# Side-chain replacements in a minibinder for an actinomycete deaminase

The target was the reactive intermediate/imine deaminase from Actinomycetes.

Target sequence: MSISDGPLFPPAVRAGEFVYVSGQASVDETGAIVPGTFAEEMHRSIENVRRVLEAKGLTLSDVVKVNAYVHDPADLAEYNRLYPTYFPWPRPARTTITSCLTDAIKFELDVVAHPSRR

Starting minibinder sequence: MSEKELESFERTAKFVLDIVINQARDRGYSDEEILKIALMMREIYLAGLEKGEDAYYEMVQELQEIIARR

Folding the sequences together gives this model.
Amino acid sequence: MSISDGPLFPPAVRAGEFVYVSGQASVDETGAIVPGTFAEEMHRSIENVRRVLEAKGLTLSDVVKVNAYVHDPADLAEYNRLYPTYFPWPRPARTTITSCLTDAIKFELDVVAHPSRR
Amino acid sequence: MSEKELESFERTAKFVLDIVINQARDRGYSDEEILKIALMMREIYLAGLEKGEDAYYEMVQELQEIIARR
Repeated sequence: MSISDGPLFPPAVRAGEFVYVSGQASVDETGAIVPGTFAEEMHRSIENVRRVLEAKGLTLSDVVKVNAYVHDPADLAEYNRLYPTYFPWPRPARTTITSCLTDAIKFELDVVAHPSRR
Repeated sequence: MSEKELESFERTAKFVLDIVINQARDRGYSDEEILKIALMMREIYLAGLEKGEDAYYEMVQELQEIIARR
């Protein structure tokens, strides 16, 4: 989901030491959709996750699970090519689902993070 | 590499640079060390233009492993 969804859900929820980050897509700070190439939307979506985690004192290296949503299956090769840059070793558990977004959004993800690996 | 492929690669390479620099800052690298990393990323980008995007991402991942060992 995006920052623009307002009061329907928070950007993240803490449960114990785990932080569950709501779905993040390619949106700007006002929550407006910022369309681009697949790579641009993937980057912005993951940067939005990074900002949410930063507000909780965490980094992308604290992510233990990624749920990724790729609109067009043709983008899976590029998704897999870019993915290790954002999640280098040790990598989180991962689930990827395709054909699940609207035509306005090429990529979205949600994550679970935990500070136990510091 | 086609003109369209080159434009796409250049855009994503800028994103990758930002990611790597942020990772280095998170690991406590100094500004001087970060400048060296940025120069290494430029060389990796240039090598990627010659050898292809797969080689580029492999070289980036090797650098990221070094950064993570700090």

All structures and binding outcomes described here were computational predictions, and none was measured experimentally.

## 1. Candidate I19T

Ile19, in the binder's first helix, rested against the target's Thr85 and Tyr86. Replacing it with threonine left predicted binding essentially unchanged, and the starting design was retained. Thr19 reached the same target residues, which suggested that a smaller, more polar side chain with similar branching could fill this position.

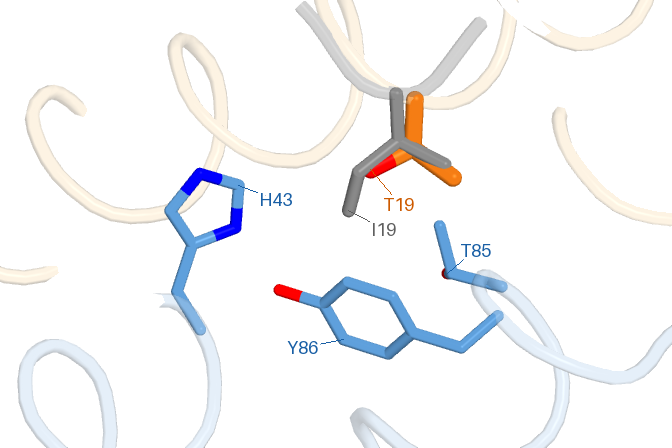
The I19T replacement, with the old side chain in gray, the new one in orange, and target residues His43, Thr85 and Tyr86 in blue. Throughout, dashed lines are the polar contacts of just the one model drawn; the description keeps to bonds found in a majority of the models.

## 2. Candidate F15Q

Glutamine replaced the binder's Phe15, whose ring projected from helix 1 onto Ala39, Glu40 and His43 of a target helix. The candidate ranked worse than the starting design. It could not be placed reliably on the target, but a polar amide was plausibly a poor substitute for the nonpolar surface covering this patch.

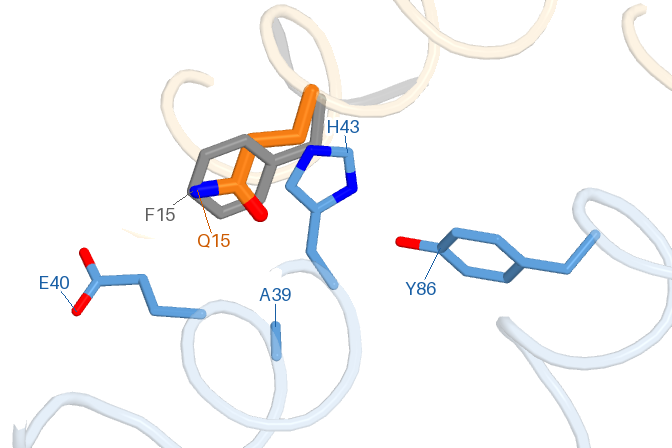
F15Q laid onto the earlier design's pose, beside target residues Ala39, Glu40, His43 and Tyr86.

## 3. Candidate V16T and Q23K

In helix 1, Val16 touched the target's Thr85, and Gln23 formed a hydrogen bond to that residue's backbone. Changing them to threonine and lysine reduced predicted binding. No dependable model of the complex emerged. Either added polarity at position 16 or the exchange of an amide for a positive charge at position 23 could have been responsible.

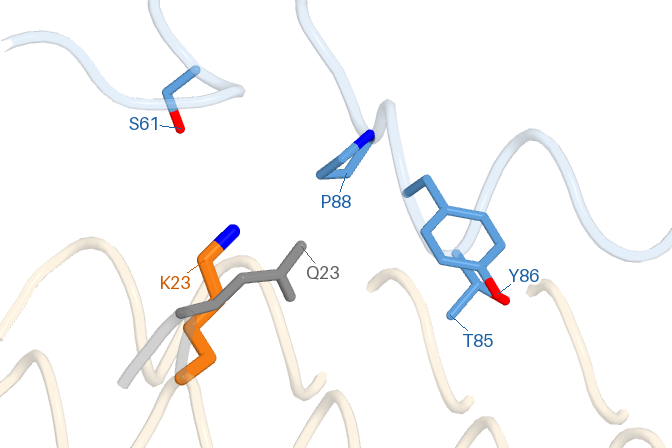
Q23K with target residues Ser61, Thr85, Tyr86 and Pro88.

## 4. Candidate Q61H

Gln61, in the binder's third helix, was hydrogen-bonded to the target's Arg91. With histidine in its place, the candidate ranked about the same and was not carried forward. His61 lay against target Pro84 and bonded to Thr85 instead, while binder Phe15 lost contact with target Ala39. The gains and losses apparently balanced.

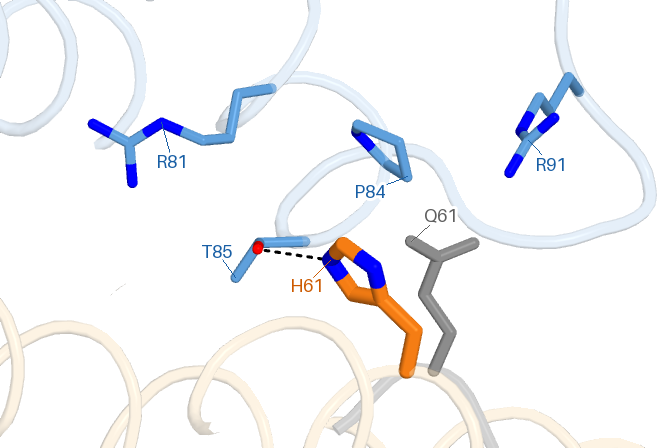
Q61H among target residues Arg81, Pro84, Thr85 and Arg91.

## 5. Candidate F15M and V16I

Methionine replaced Phe15 over the target's Ala39, Glu40 and His43, and isoleucine replaced Val16 beside the target's Thr85. Predicted binding was effectively unchanged, so neither replacement was kept. Both new side chains preserved the old contacts. Set beside the glutamine result, this suggested that position 15 needed nonpolar character more than an aromatic ring.

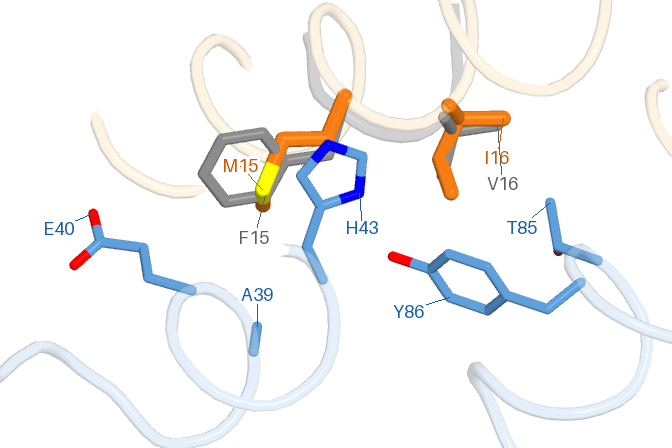
F15M and V16I with target residues Ala39, Glu40, His43, Thr85 and Tyr86.

## 6. Candidate I19Y

The binder's Ile19, seated against target Thr85 and Tyr86, was changed to tyrosine. This ranked worse than the starting design, and the bound arrangement was uncertain. Since isoleucine and threonine had both been accommodated, the likeliest explanation was that the large ring lacked room.

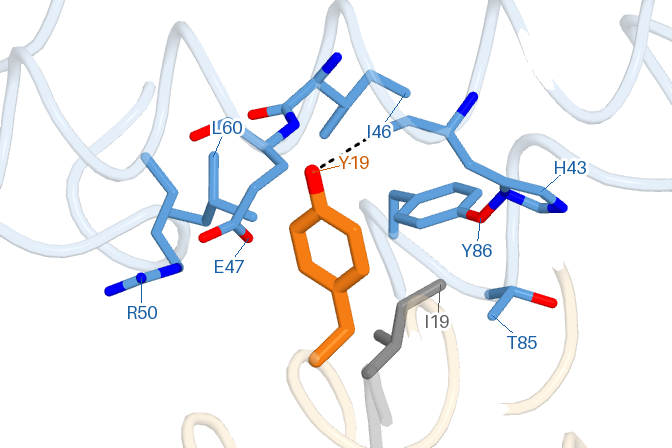
I19Y surrounded by target residues including His43, Glu47, Arg50, Thr85 and Tyr86.

## 7. Candidate D54S

Asp54 in helix 3, which only grazed the target's Arg81, became serine. The ranking stayed level, and the starting design remained the best design so far. Ser54 made no persistent contact with the target. Although aspartate and arginine carry opposite charges, this marginal pairing had apparently contributed little.

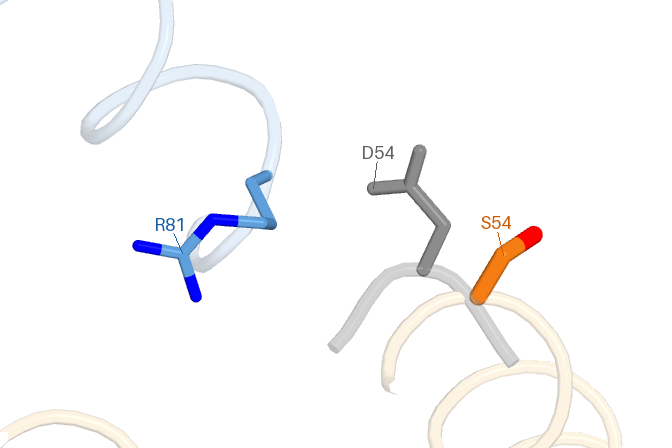
D54S and the target's Arg81.

## 8. Candidate I19T and Q23N

Threonine again replaced Ile19 against target Thr85 and Tyr86, while asparagine replaced Gln23, which bonded to the Thr85 backbone. Predicted binding improved, and this candidate became the best design so far.

Both residues kept the earlier contacts and added hydrogen bonds, Thr19 to target His43 and Asn23 to target Arg50. Elsewhere, binder Arg27 bonded to the backbone of target Trp89, and binder Ala68 settled against that tryptophan, although binder Asp26 came near the like-charged target Glu54. The shorter side chains may have allowed a closer fit. Because I19T alone had been neutral, the gain probably came from Q23N or from the combination.

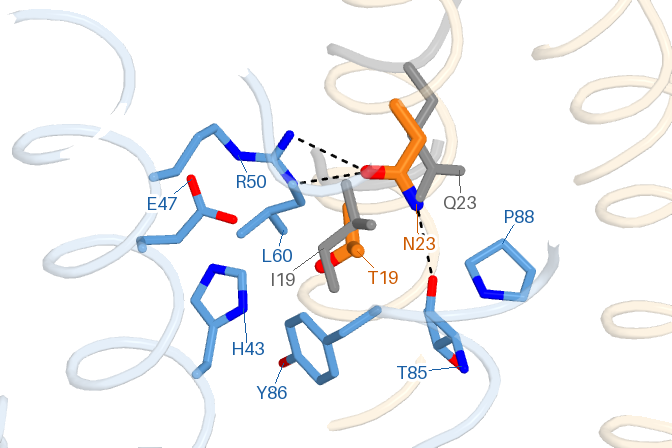
I19T and Q23N with target residues including His43, Arg50, Thr85 and Tyr86.

## 9. Candidate F15E and Q61D

Acidic residues replaced Phe15, which now lay on target Glu40 and His43, and Gln61, which lightly brushed target Pro84, Pro88 and Arg91. Predicted binding was greatly reduced, and the binder had no reliable placement. A carboxylate at position 15 would have removed nonpolar contact and faced the negative charge of target Glu40, but its effect could not be separated from that of Q61D.

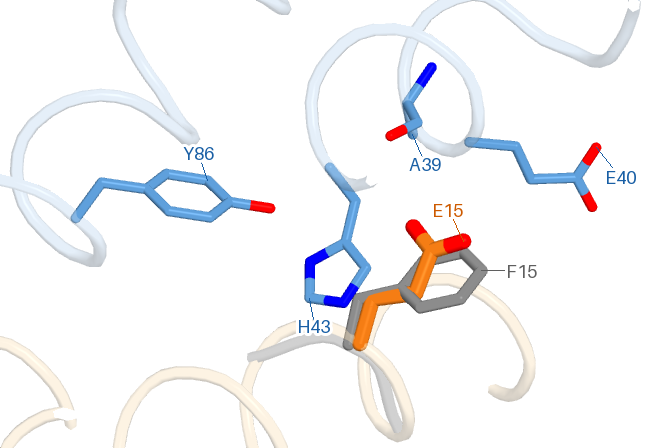
F15E beside target residues Ala39, Glu40, His43 and Tyr86.

## 10. Candidate Q64K

Gln64 in helix 3 formed a hydrogen bond to the backbone of target Thr85 and leaned on Pro88 in the adjoining loop. Its lysine variant ranked far worse than the best design so far. The model was too uncertain to show new contacts. A longer, charged side chain presumably could not reproduce the neutral amide's fit against the backbone.

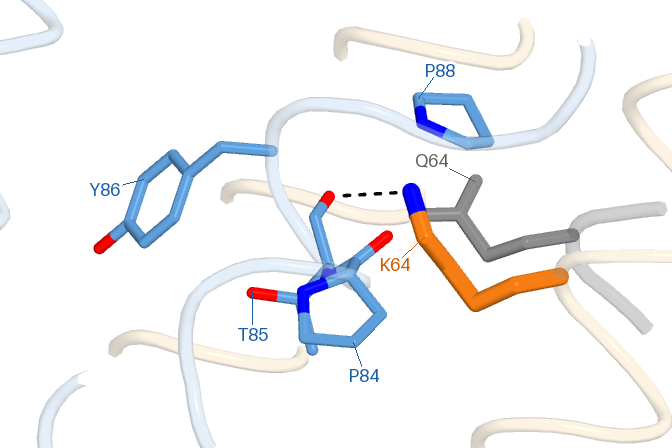
Q64K with target residues Pro84, Thr85, Tyr86 and Pro88.

## 11. Candidate N23H and V60E

Histidine replaced Asn23, which linked the target's Arg50 and Thr85 backbone, and glutamate replaced Val60, a helix 3 residue in slight contact with target Thr85. The pair sharply reduced predicted binding and gave no trustworthy complex. The ring may have disrupted the asparagine's hydrogen bonds, or the new charge may have been partly buried without a partner.

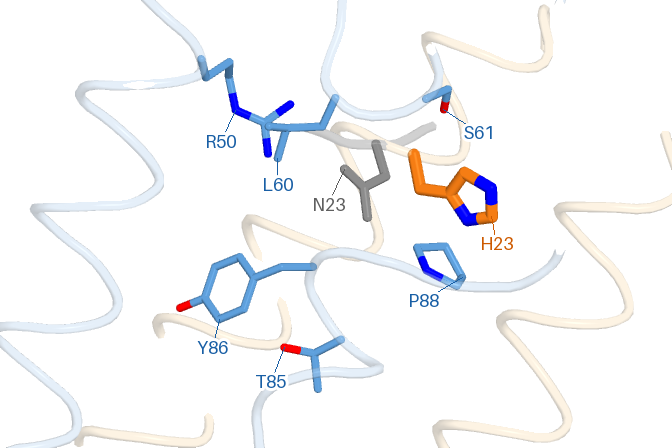
N23H among target residues including Arg50, Thr85, Tyr86 and Pro88.

## 12. Candidate T12D

Thr12 in helix 1 made only glancing contact with the target's Ala39, Glu78 and Leu82. With aspartate there, the candidate ranked better, and the replacement was carried forward. Asp12 formed a salt bridge with target Arg81 and rested against Leu82. That attraction seemed to outweigh the nearby negative charge of target Glu78.

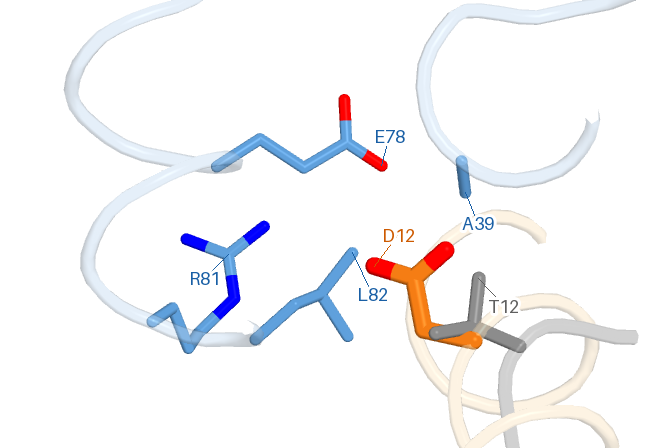
T12D with target residues Ala39, Glu78, Arg81 and Leu82.

## 13. Candidate Q61Y

Tyrosine replaced the binder's Gln61, which at this stage scarcely reached target Pro84 and Pro88. Predicted binding improved, making this the best design so far. Tyr61 lay against target Pro84 and hydrogen-bonded to the Arg81 backbone, while binder Thr19 lost its contact with target Thr85.

Aromatic rings often associate favorably with proline. Histidine had also reached Pro84 in an earlier design without a gain, so tyrosine's larger ring and far-reaching hydroxyl may have made the difference.

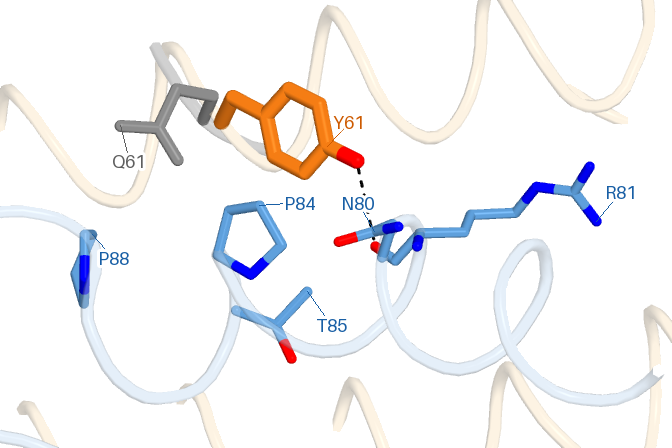
Q61Y beside target residues Asn80, Arg81, Pro84, Thr85 and Pro88.

## 14. Candidate T19D and Q64L

Thr19, which bonded to target His43 and touched Tyr86, became aspartate. Gln64, which bonded to the target's Thr85 backbone and touched Pro88, became leucine. The candidate ranked far worse, with no well-defined binding arrangement. Leucine's side chain could not supply the hydrogen bond, and aspartate brought charge to a site that had accepted neutral residues. Either could have accounted for the loss.

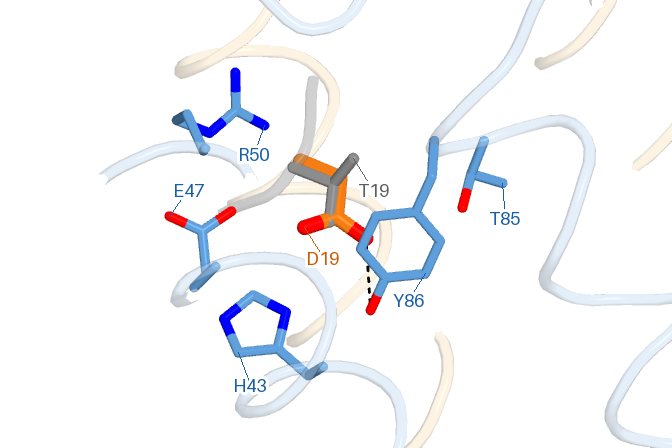
T19D with target residues His43, Glu47, Arg50, Thr85 and Tyr86.

## 15. Candidate F15L and V20A

Leucine replaced Phe15 over the target's Ala39, Glu40 and His43, and alanine replaced Val20, a helix 1 residue with no lasting target contact. Predicted binding was greatly improved, and both replacements were kept.

Leu15 covered the same patch, and Ala20 likewise made no lasting contact. Binder Tyr61 and Gln64 gained contact with target Thr85, while a salt bridge from binder Glu65 to target Arg91 disappeared. These modest shifts did not readily explain so large a gain. The smaller side chains may have let the helices seat better, but neither replacement was tested alone.

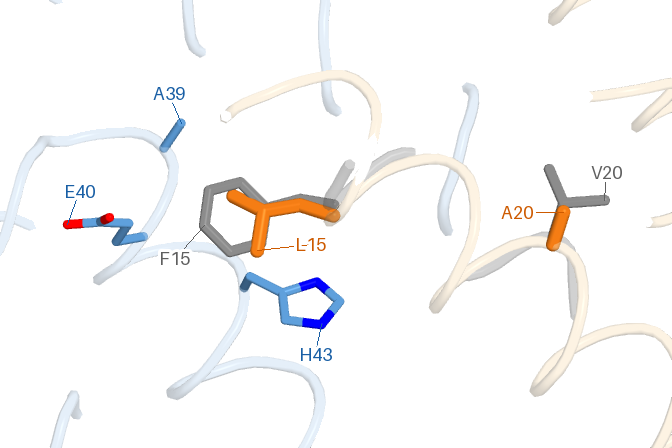
F15L and V20A with target residues Ala39, Glu40 and His43.

## 16. Candidate Y57E

Tyr57 in helix 3 lay across the target's Arg81 and Leu82. Exchanging it for glutamate reduced predicted binding by a wide margin. Glu57 still touched Arg81 and formed a salt bridge with it, but no longer reached Leu82, and binder Glu53 lost its own bridge to that arginine. Binder Ala68 gained contact with target Pro88. The design had apparently traded one salt bridge for another while giving up a broad aromatic surface.

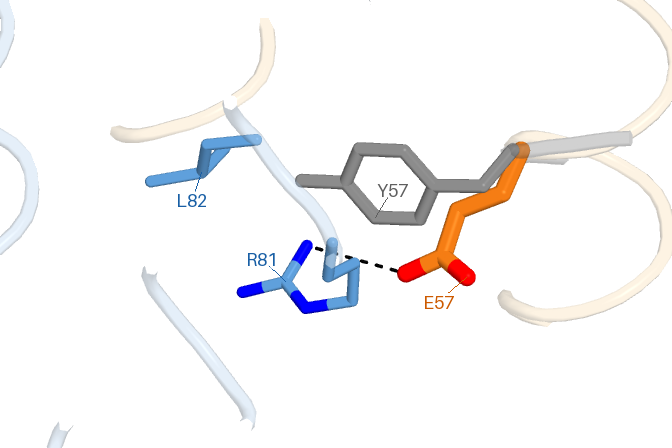
Y57E beside target residues Arg81 and Leu82.

## 17. Candidate R11Y and Y57R

Arg11 in helix 1, which skimmed target Thr37 and Glu40, became tyrosine, and Tyr57, resting on target Arg81 and Leu82, became arginine. This candidate ranked far worse and could not be positioned with confidence. Repulsion between the new arginine and target Arg81, together with loss of the ring, was a plausible cause, although R11Y may also have contributed.

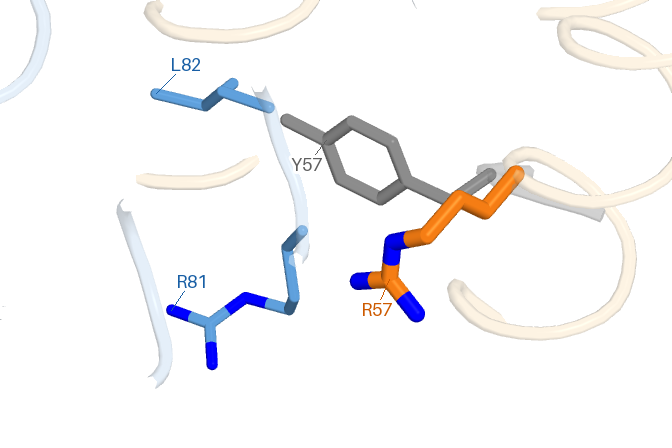
Y57R with target residues Arg81 and Leu82.

## 18. Candidate N22I and Q64T

Isoleucine replaced Asn22 in helix 1, which bonded to target Glu47 and touched Arg50. Threonine replaced Gln64, which bonded to the target's Thr85 backbone and lay against Thr85 and Pro88. Predicted binding was strongly reduced.

Ile22 retained only the Arg50 contact, and Thr64 only the Pro88 contact. The hydrogen bonds from binder Thr19 to target His43 and from binder Asn23 to target Arg50 also vanished, and binder Tyr61 left target Thr85. New contacts from binder Glu65 and Ala68 to the target's Pro88–Trp89 loop evidently did not compensate. The spread of losses suggested an interdependent polar network, without showing which replacement mattered more.

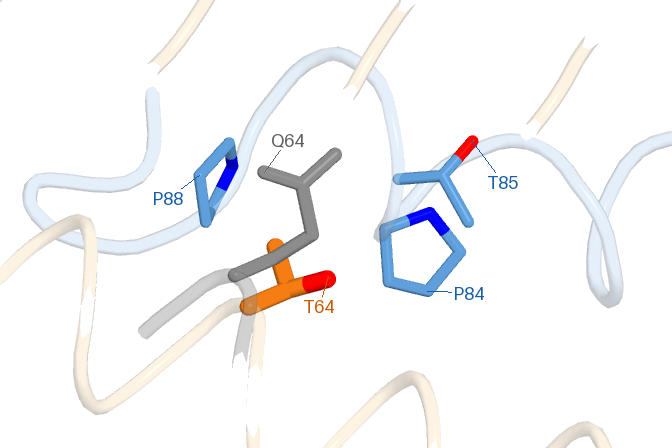
Q64T beside target residues Pro84, Thr85 and Pro88.

## 19. Candidate N23Q

The binder's Asn23, hydrogen-bonded to target Arg50 and the Thr85 backbone, was returned to glutamine. The candidate ranked far worse than the best design so far. Gln23 bonded to the backbone of target Tyr86 instead. Binder Arg27 lost its bond to target Trp89 and binder Gln64 left target Pro88, while binder Glu65 gained contacts with both loop residues. An extra methylene group apparently put the amide out of register, supporting a role for Q23N in the earlier paired improvement.

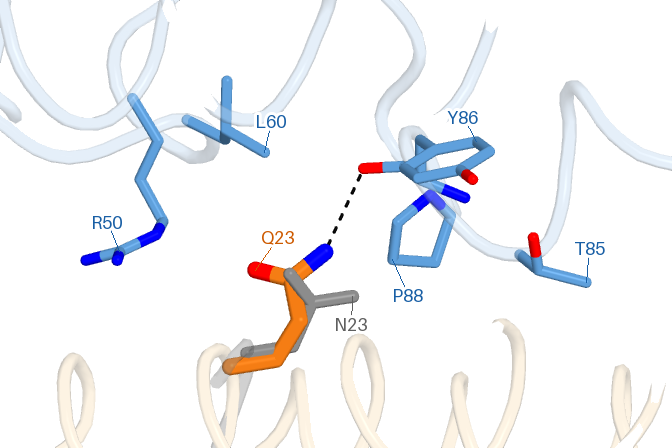
N23Q with target residues Arg50, Leu60, Thr85, Tyr86 and Pro88.

## The best design and what the predictions favored

Candidate 15 was the best design overall. It carried T12D, F15L, I19T, V20A, Q23N and Q61Y, ranked far better than the starting design, and had a confidently predicted interface.

Final sequence: MSEKELESFERDAKLVLDTAINNARDRGYSDEEILKIALMMREIYLAGLEKGEDAYYEMVYELQEIIARR

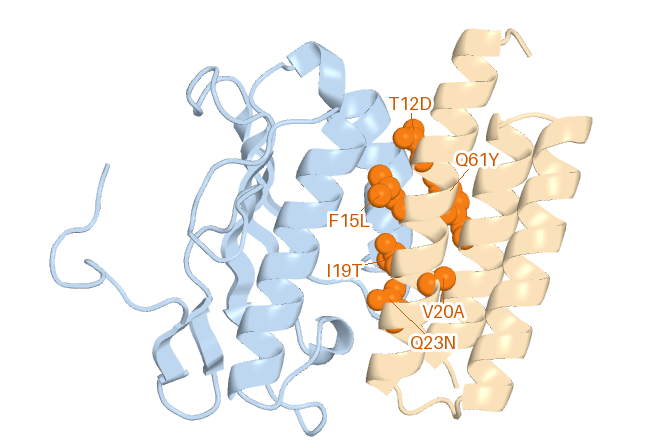
The whole final complex, with the target in pale blue, the binder in pale orange, and side chains that differ from the start as orange spheres.

Along binder helix 1, the predictions favored a nonpolar residue at position 15, leucine in the best design, over the target's Ala39, Glu40 and His43. Beyond it they favored short, neutral hydrogen-bonding side chains: Thr19 for target His43, Asn22 for target Glu47, and especially Asn23 for target Arg50 and the Thr85 backbone. Aspartate was favored at position 12, although its salt bridge to target Arg81 was absent from the final model, leaving its eventual role uncertain.

Along helix 3, they favored tyrosines at positions 57 and 61, covering the target's Arg81, Leu82, Pro84 and Thr85, and glutamine at position 64 to reach the Thr85 backbone. Around this center, binder Asp26 and Glu53 formed salt bridges with target Arg50 and Arg81, respectively, while binder Arg27, Ala68 and Arg69 engaged target Trp89.

The predictions disfavored a polar residue at binder position 15, a bulky ring at 19, a longer side chain at 23 once asparagine was in place, a charge in place of the ring at 57, and loss of the amide at 64. Overall, they favored nonpolar cover over the target's helices, joined to neutral polar groups of just the length needed to reach their partners.